Researcher: The target is an LppP/LprE family lipoprotein from Dietzia sp. oral taxon 368, possibly just one domain of it, and the starting design is an 81-residue minibinder.

Target: MRAGPPQRRANPIVHCMIADAVATLAPFPSLPEVKWSTDPIEDNVSSDSELSAALVTLEGATISSPIHVLLFHRGKFLGTATDQAIPGVQLLDNASTSTEVAIAFKELGTPHAGQPTWTGTATFRWLDSRVYRSGELPYGITSSFPRRGDGK

Starting design: MSAEKRKRMLLLRFVHKLLFSVNIGADFEYELDRILRKNPDLTAEDLLRAAREYAKTPEGKEASKILDEVIEKLEEFIRRQ

The two are predicted to dock like this:
Amino acid sequence: MRAGPPQRRANPIVHCMIADAVATLAPFPSLPEVKWSTDPIEDNVSSDSELSAALVTLEGATISSPIHVLLFHRGKFLGTATDQAIPGVQLLDNASTSTEVAIAFKELGTPHAGQPTWTGTATFRWLDSRVYRSGELPYGITSSFPRRGDGK
Amino acid sequence: MSAEKRKRMLLLRFVHKLLFSVNIGADFEYELDRILRKNPDLTAEDLLRAAREYAKTPEGKEASKILDEVIEKLEEFIRRQ
């Protein structure tokens, strides 16, 4: 088996960008006393990218803890990819480019249910000075980033 | 960051990647979540022990090829700490 990619060395500038963005997040509604961690689960944040992301969760998280996807344009925080923080989120680094962030979603399974869990992907793309999304979001999950052709 | 907090963060990152790389099933996902919630000082060795115990259950035996991969990845993760 091929060894995994080397751990990215912490970049102090990138860490500050992420920490500043985290500081703007509202408390998670059902756990308002728990802080968002400034140490992302994963990220590809770069000042050289038109679009890049950091995935952040609560301090003391488990796999069912909520995740926000923080989106950045050339290091400037744009907002969260979805309005709600949710569990089961992965950055698809191999499907992401300097202009696109691809995110996988997985509904965490229910024991003994017998039905397959939902999975899906969404892509966020920097185009013409804005972020547009495509693909699917989990049921009931909304985003402030429009699809092309949304709204007039 | 303390050595314990760093070890926990690395374990969480590993587990998150695991959830999407192999389909380990809802029963083991719930067990992982329960263990992580109840044990703030959980180590990767503790998780490896839990995976090996799960492998002995009917659900784990049914998913034996996937679970062998999970165990191998955990063993490698532990060696590289």

How does it sit?

Modeller: All structures and binding effects here are computed predictions, not experimental measurements. The binder's first two helices form the interface. On the first, L12, V15 and L19 lie against the target's A61 to I63 loop, R13 and H16 touch target I41, and F20 rests on target G88, V89, Q90, A104 and K106. On the second, E29 forms a salt bridge with target K106, and D33 hydrogen-bonds to target T62, I63 and S64.

Researcher: What comes of L to M at position 36 with E to I at 59?

Modeller: Predicted binding is stronger, so this becomes the working design. The flexible methionine rests on target T62, as leucine did, and binder position 59 has no lasting contact either way. The contacts don't explain the gain.

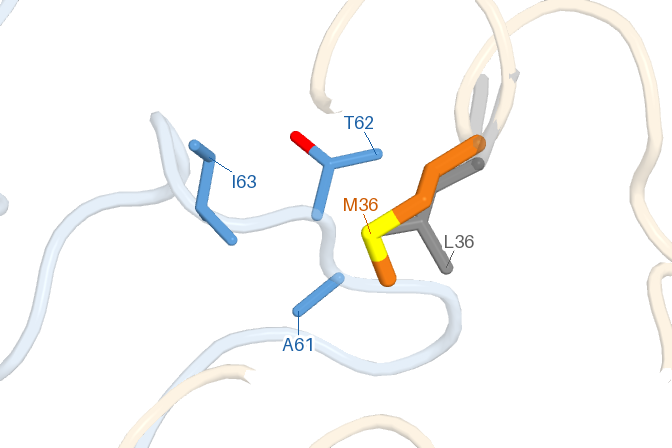
L to M at position 36 beside target A61, T62 and I63, with the old side chain gray, the new one orange and target residues blue. Only one of the repeated predictions is pictured each time, with dashes for its possible hydrogen bonds; the text follows the consensus of the predictions, so the two can differ.

Researcher: And R to T at position 13, L to M at 19 and E to D at 29?

Modeller: That is a large predicted loss, with no reliable placement on the target. R13 had hydrogen-bonded to the target's P40 backbone, L19 to K106 through its own backbone, and E29 to the G109 backbone. The shorter threonine and aspartate may fall short of their partners, but the three effects can't be separated.

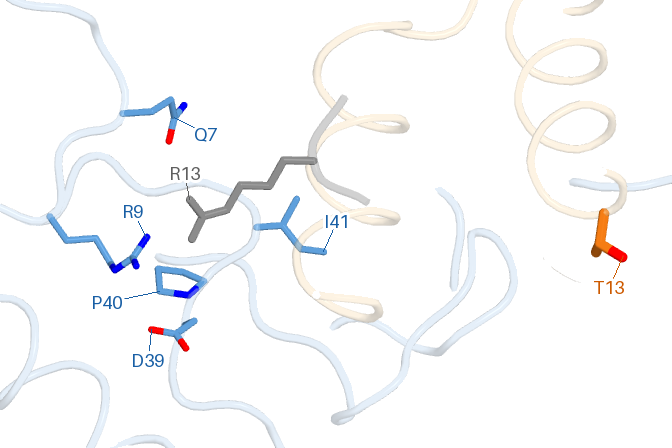
R to T at position 13, overlaid on the earlier pose, near target D39, P40 and I41.

Researcher: What about R to Q at position 13 and D to S at 33?

Modeller: The variant scores below the working design. Glutamine keeps arginine's contacts with target P40 and I41. Serine still hydrogen-bonds to target T62 and S64, but loses aspartate's backbone bonds and packing at I63 and S64. That looser grip may be the cost, though position 13 also loses its charge.

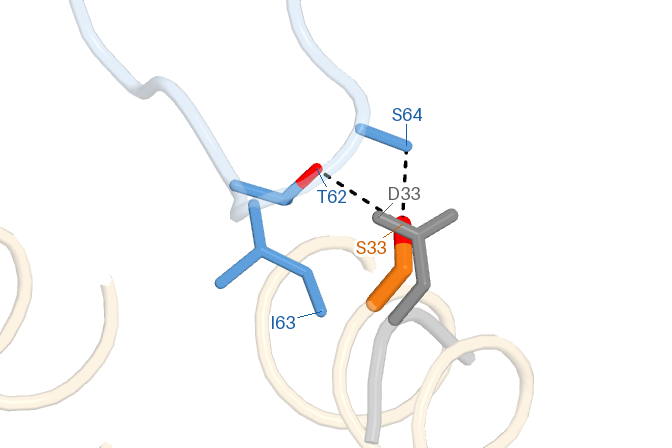
D to S at position 33, with target T62, I63 and S64.

Researcher: Suppose we take R to E at position 6 and D to I at 27?

Modeller: Predicted binding is much weaker, and the binder's position becomes uncertain. R6 had no persistent target contact, while D27 leaned on target P111. One substitution reverses a charge and the other removes one, but these sparse contacts don't account for the drop.

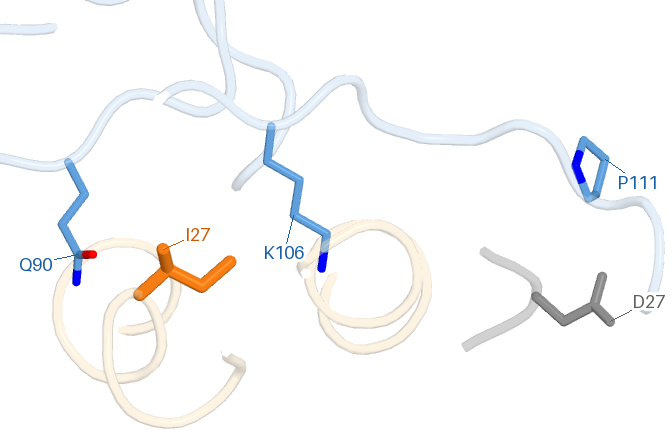
D to I at position 27, placed on the earlier pose, with target Q90, K106 and P111.

Researcher: How do K to S at position 17 and L to E at 19 fare?

Modeller: They are predicted to weaken binding sharply, leaving no dependable pose. In the working design K17 has no stable partner, and L19 bonds through its backbone to target K106. Glutamate could make that bond too, so its charge near the target's hydrophobic I63 and L108 is a more plausible problem.

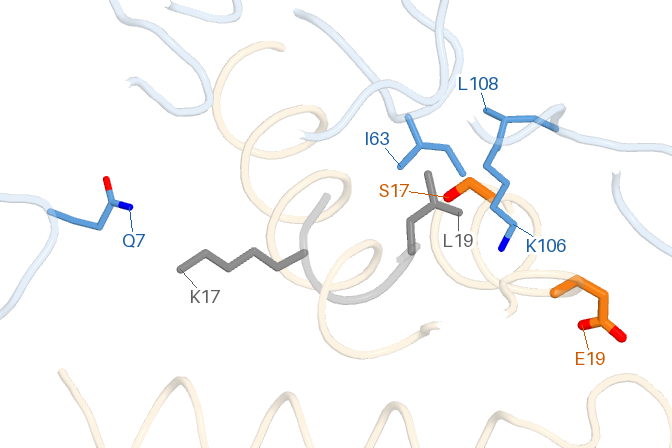
L to E at position 19 and K to S at 17, on the earlier pose, near target I63, K106 and L108.

Researcher: And R to Y at position 13 with D to E at 33?

Modeller: This scores far below the working design, and no convincing complex emerges. Tyrosine puts a rigid ring where arginine reached target P40 and I41. Glutamate keeps aspartate's charge, but its extra carbon may misalign the hydrogen bonds to target T62 through S64. Either could be responsible.

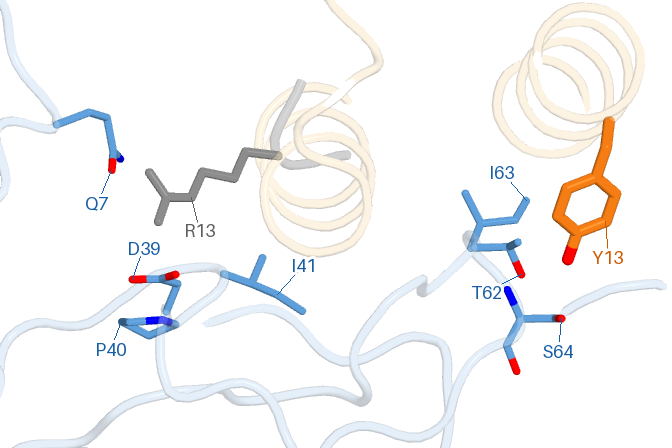
R to Y at position 13, set on the earlier pose, with target P40, I41 and T62 to S64.

Researcher: What happens with N to D at position 23 and S to G at 64?

Modeller: There is a predicted gain, and both substitutions join the working design. Both lie in binder loops. Position 23 only grazes target K106 before and after, and position 64 has no regular contact. Aspartate might attract that lysine and glycine might ease a turn, but no new contact confirms either idea.

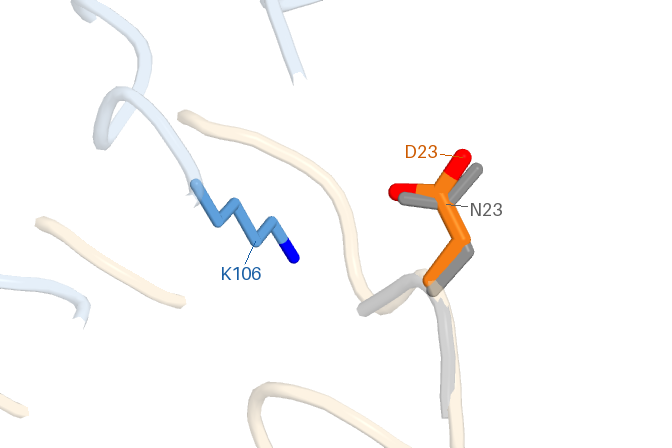
N to D at position 23 beside target K106.

Researcher: How about L to Y at position 19 and F to T at 20?

Modeller: Predicted binding is far weaker. Tyrosine adds packing on target I63, G88 and K106, but threonine touches only Q90, where phenylalanine covered the patch from G88 to K106. Binder A26 and E29 also let go of target G109. Losing the broad ring probably outweighs the added contacts.

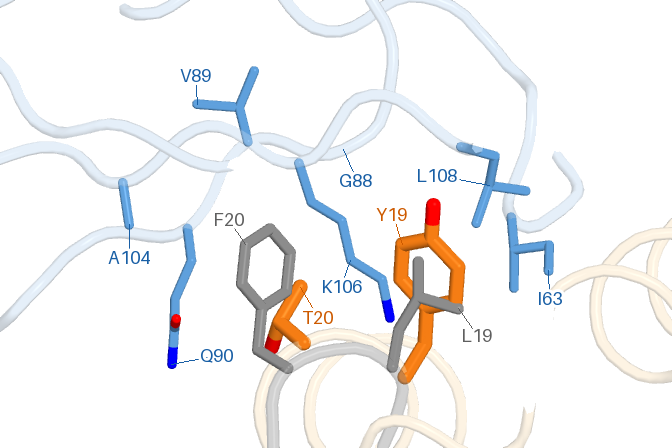
F to T at position 20 and L to Y at 19, with target I63, G88 to Q90, A104 and K106.

Researcher: And K to E at position 5 with R to E at 13?

Modeller: The predicted loss is large, and the binder finds no clear position. K5 had formed a salt bridge with target E59, and R13 had bonded to the target's P40 and I41 backbone. Glutamate cannot donate those hydrogen bonds, and this acidic region may repel both new charges.

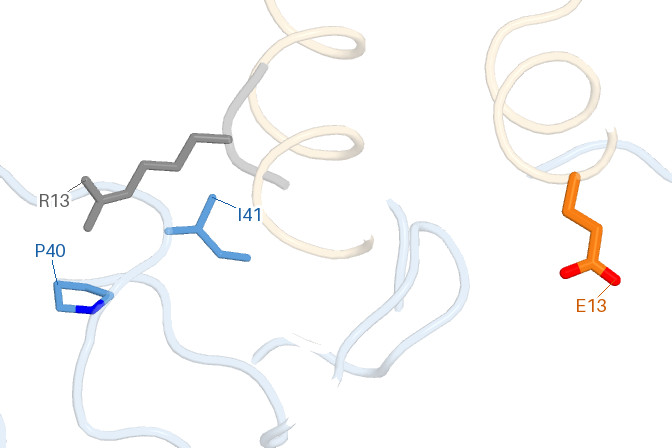
R to E at position 13, overlaid on the earlier pose, beside target P40 and I41.

Researcher: What of A to W at position 26, E to S at 29 and L to E at 32?

Modeller: Together they are predicted to weaken binding greatly, with no trustworthy pose. Tryptophan may crowd the spot where alanine met target G109 and T110. Serine gives up the salt bridge to target K106, and glutamate brings charge to where leucine touched target I63.

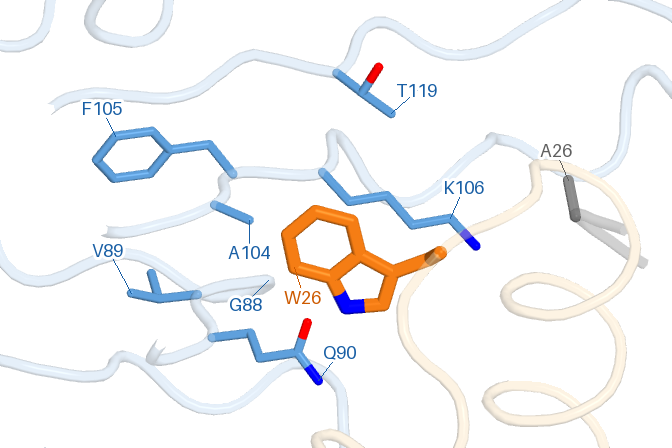
A to W at position 26, on the earlier pose, with target Q90, A104, F105 and K106.

Researcher: Then H to N at position 16, K to R at 17 and L to M at 19?

Modeller: The variant scores above the working design and replaces it. Asparagine keeps histidine's bond to the target's V89 backbone but leaves I41, which binder M9 and L12 now cover. Arginine forms a salt bridge with target E42, and methionine adds packing on target I63, although R13 loses its P40 bond. The credit can't be divided, but methionine 19 evidently can fit, despite appearing in an earlier loss.

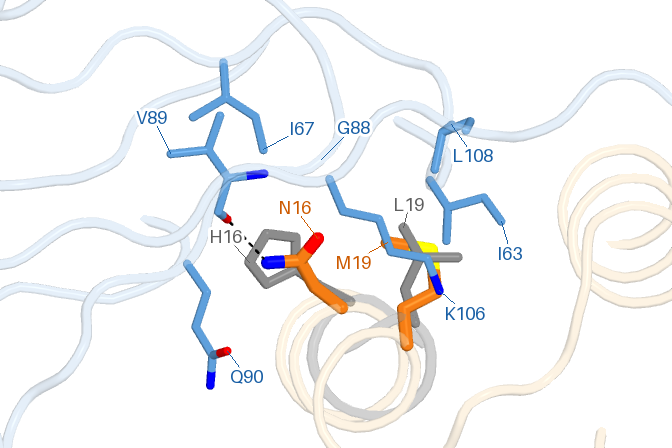
H to N at position 16 and L to M at 19, with target I63, V89, K106 and L108.

Researcher: What do N to L at position 16, F to D at 20 and L to I at 32 do?

Modeller: Predicted binding is much weaker, and the binder shifts. Leucine 16 meets target I63 and Q90 but loses the V89 bond, while position 32 still just brushes I63. Aspartate, like threonine before it, reaches only target Q90, again suggesting that this patch needs a large nonpolar side chain.

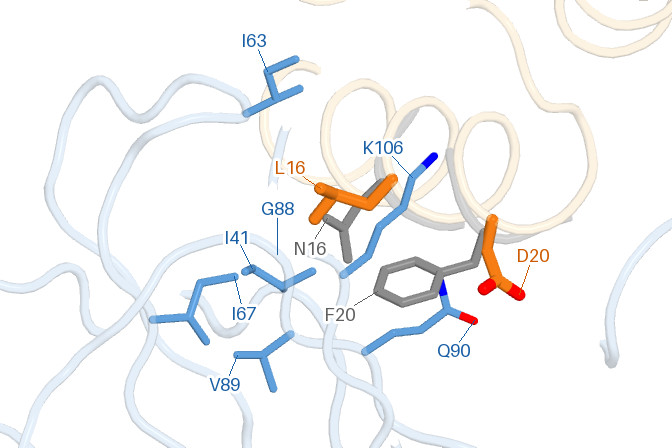
F to D at position 20 and N to L at 16, with target I63, G88 to Q90 and K106.

Researcher: And K to A at position 5, D to G at 27 and L to I at 42?

Modeller: Predicted binding is about the same, so the working design stays. Binder K5 loses a faint contact with target E59, D27 loses equally faint ones with P111 and H112, and position 42 remains uninvolved. Binder R8 picks up target G60, to no evident benefit.

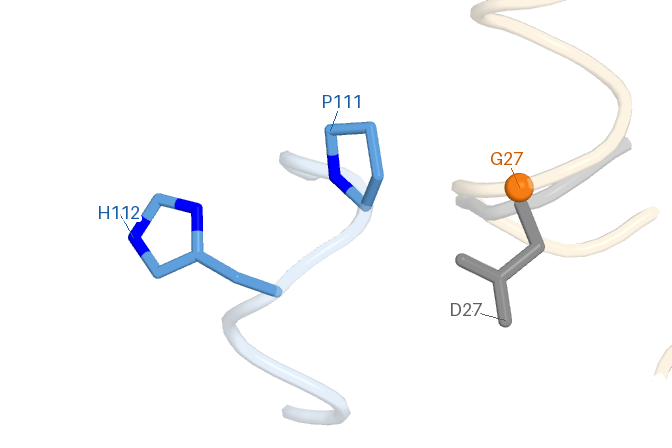
D to G at position 27 near target P111 and H112.

Researcher: What about R to E at position 49 and E to K at 69?

Modeller: The variant scores level with the working design and isn't kept. These positions, on the binder's third and fifth helices, make no lasting target contact with either charge, which probably explains the tolerance.

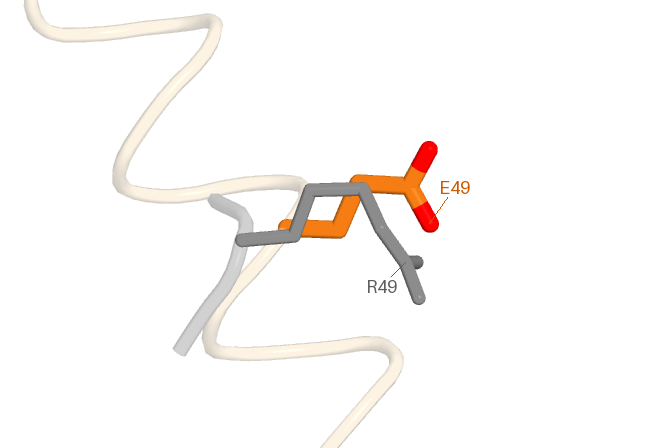
R to E at position 49, with no target residue close enough to draw.

Researcher: And K to A at position 5 paired with E to K at 69?

Modeller: There is no appreciable predicted change, and neither carries forward. Position 69 stays out of the interface, and alanine again drops the glancing contact with target E59. Lysine 5 seems dispensable in this design.

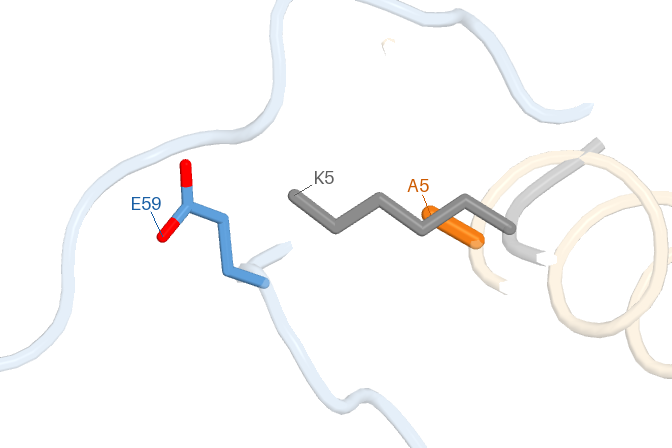
K to A at position 5 beside target E59.

Researcher: How do D to F at position 27 and E to Q at 29 compare?

Modeller: They give a predicted loss. Phenylalanine finds no steady partner. Glutamine lies against target I63 and L108, giving up glutamate's salt bridge to K106 and bond to G109, and binder D33 loses part of its hold. Since glycine at 27 was tolerated, the missing charge at 29 is the likelier cause, though phenylalanine may contribute.

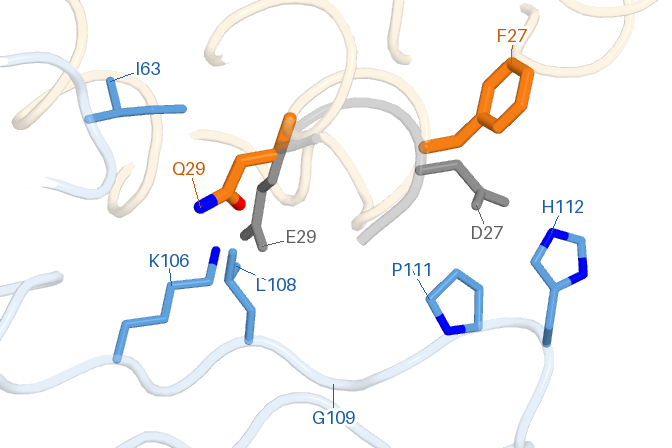
E to Q at position 29 and D to F at 27, with target K106, L108, G109 and P111.

Researcher: And M to F at position 9 with R to Y at 13?

Modeller: That scores far below the working design, with no settled binding position. M9 had lain along target D39 to I41, and R13 had bonded to the I41 backbone. Two stiff rings may fit poorly where flexible chains followed that surface.

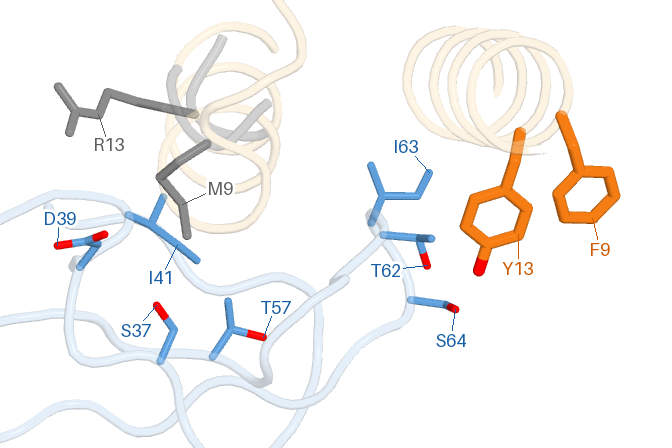
R to Y at position 13 and M to F at 9, on the earlier pose, near target D39, I41 and T62.

Researcher: What about R to K at position 17, A to R at 26 and M to V at 36?

Modeller: These are predicted to weaken binding greatly. Lysine keeps the salt bridge to target E42, and valine still meets T62. Arginine replaces alanine's packing on target G109 and T110 with hydrogen bonds to L108 and G109, but the binder moves, pulling its L12 and M19 off target I63. Bulk at 26 may force that shift.

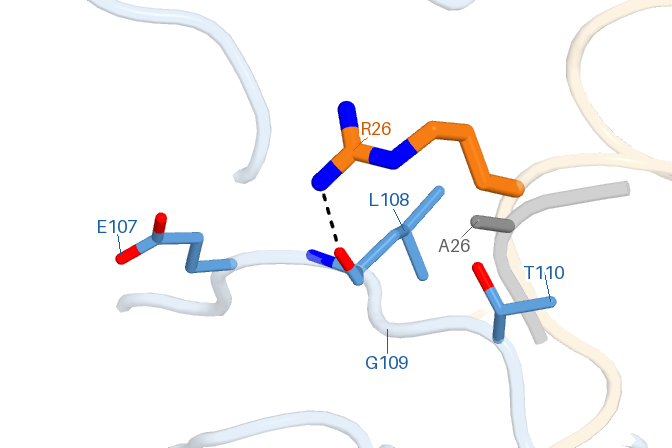
A to R at position 26, with the old binder laid on the new pose, beside target E107 to T110.

Researcher: Which design is best overall?

Modeller: The working design, which carries N16, R17, M19, D23, M36, I59 and G64. Its predicted binding is far stronger than the starting design's, and its interface is modelled with confidence.

Final design: MSAEKRKRMLLLRFVNRLMFSVDIGADFEYELDRIMRKNPDLTAEDLLRAAREYAKTPIGKEAGKILDEVIEKLEEFIRRQ

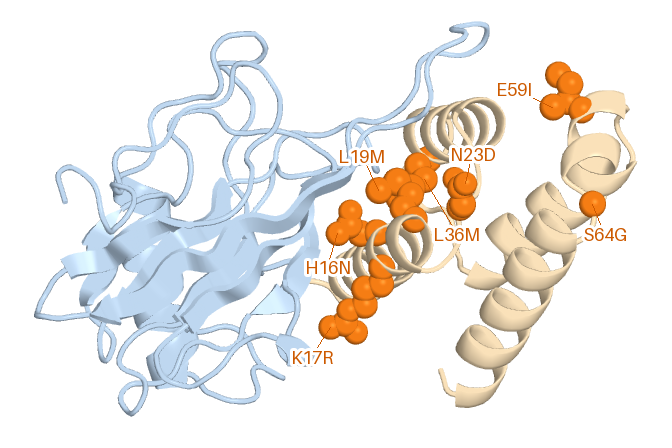
The final complex, with the target pale blue, the binder pale orange and side chains that differ from the start as orange spheres.

Researcher: So what does this target want from a binder?

Modeller: Substitutions always came in groups, so each preference is an inference. The predictions favor a broad hydrophobic ring at binder position 20, covering target G88 to Q90 and A104 to K106, with nonpolar L12, V15 and M19 around target I63 and a flexible M9 along D39 to I41.

Around that core, they favor arginine at 13 for the target's backbone at I41, asparagine at 16 for the V89 backbone, and arginine at 17 for E42. On the second helix, they favor glutamate at 29 for target K106, aspartate at 33 for T62 to S64, and a small residue at 26 against G109 and T110.

They disfavor small polar residues at 20, negative charge at 19, bulk at 26, and replacing R13, E29 or D33, even with close relatives. Charge reversals at 49 and 69, outside the interface, make little predicted difference.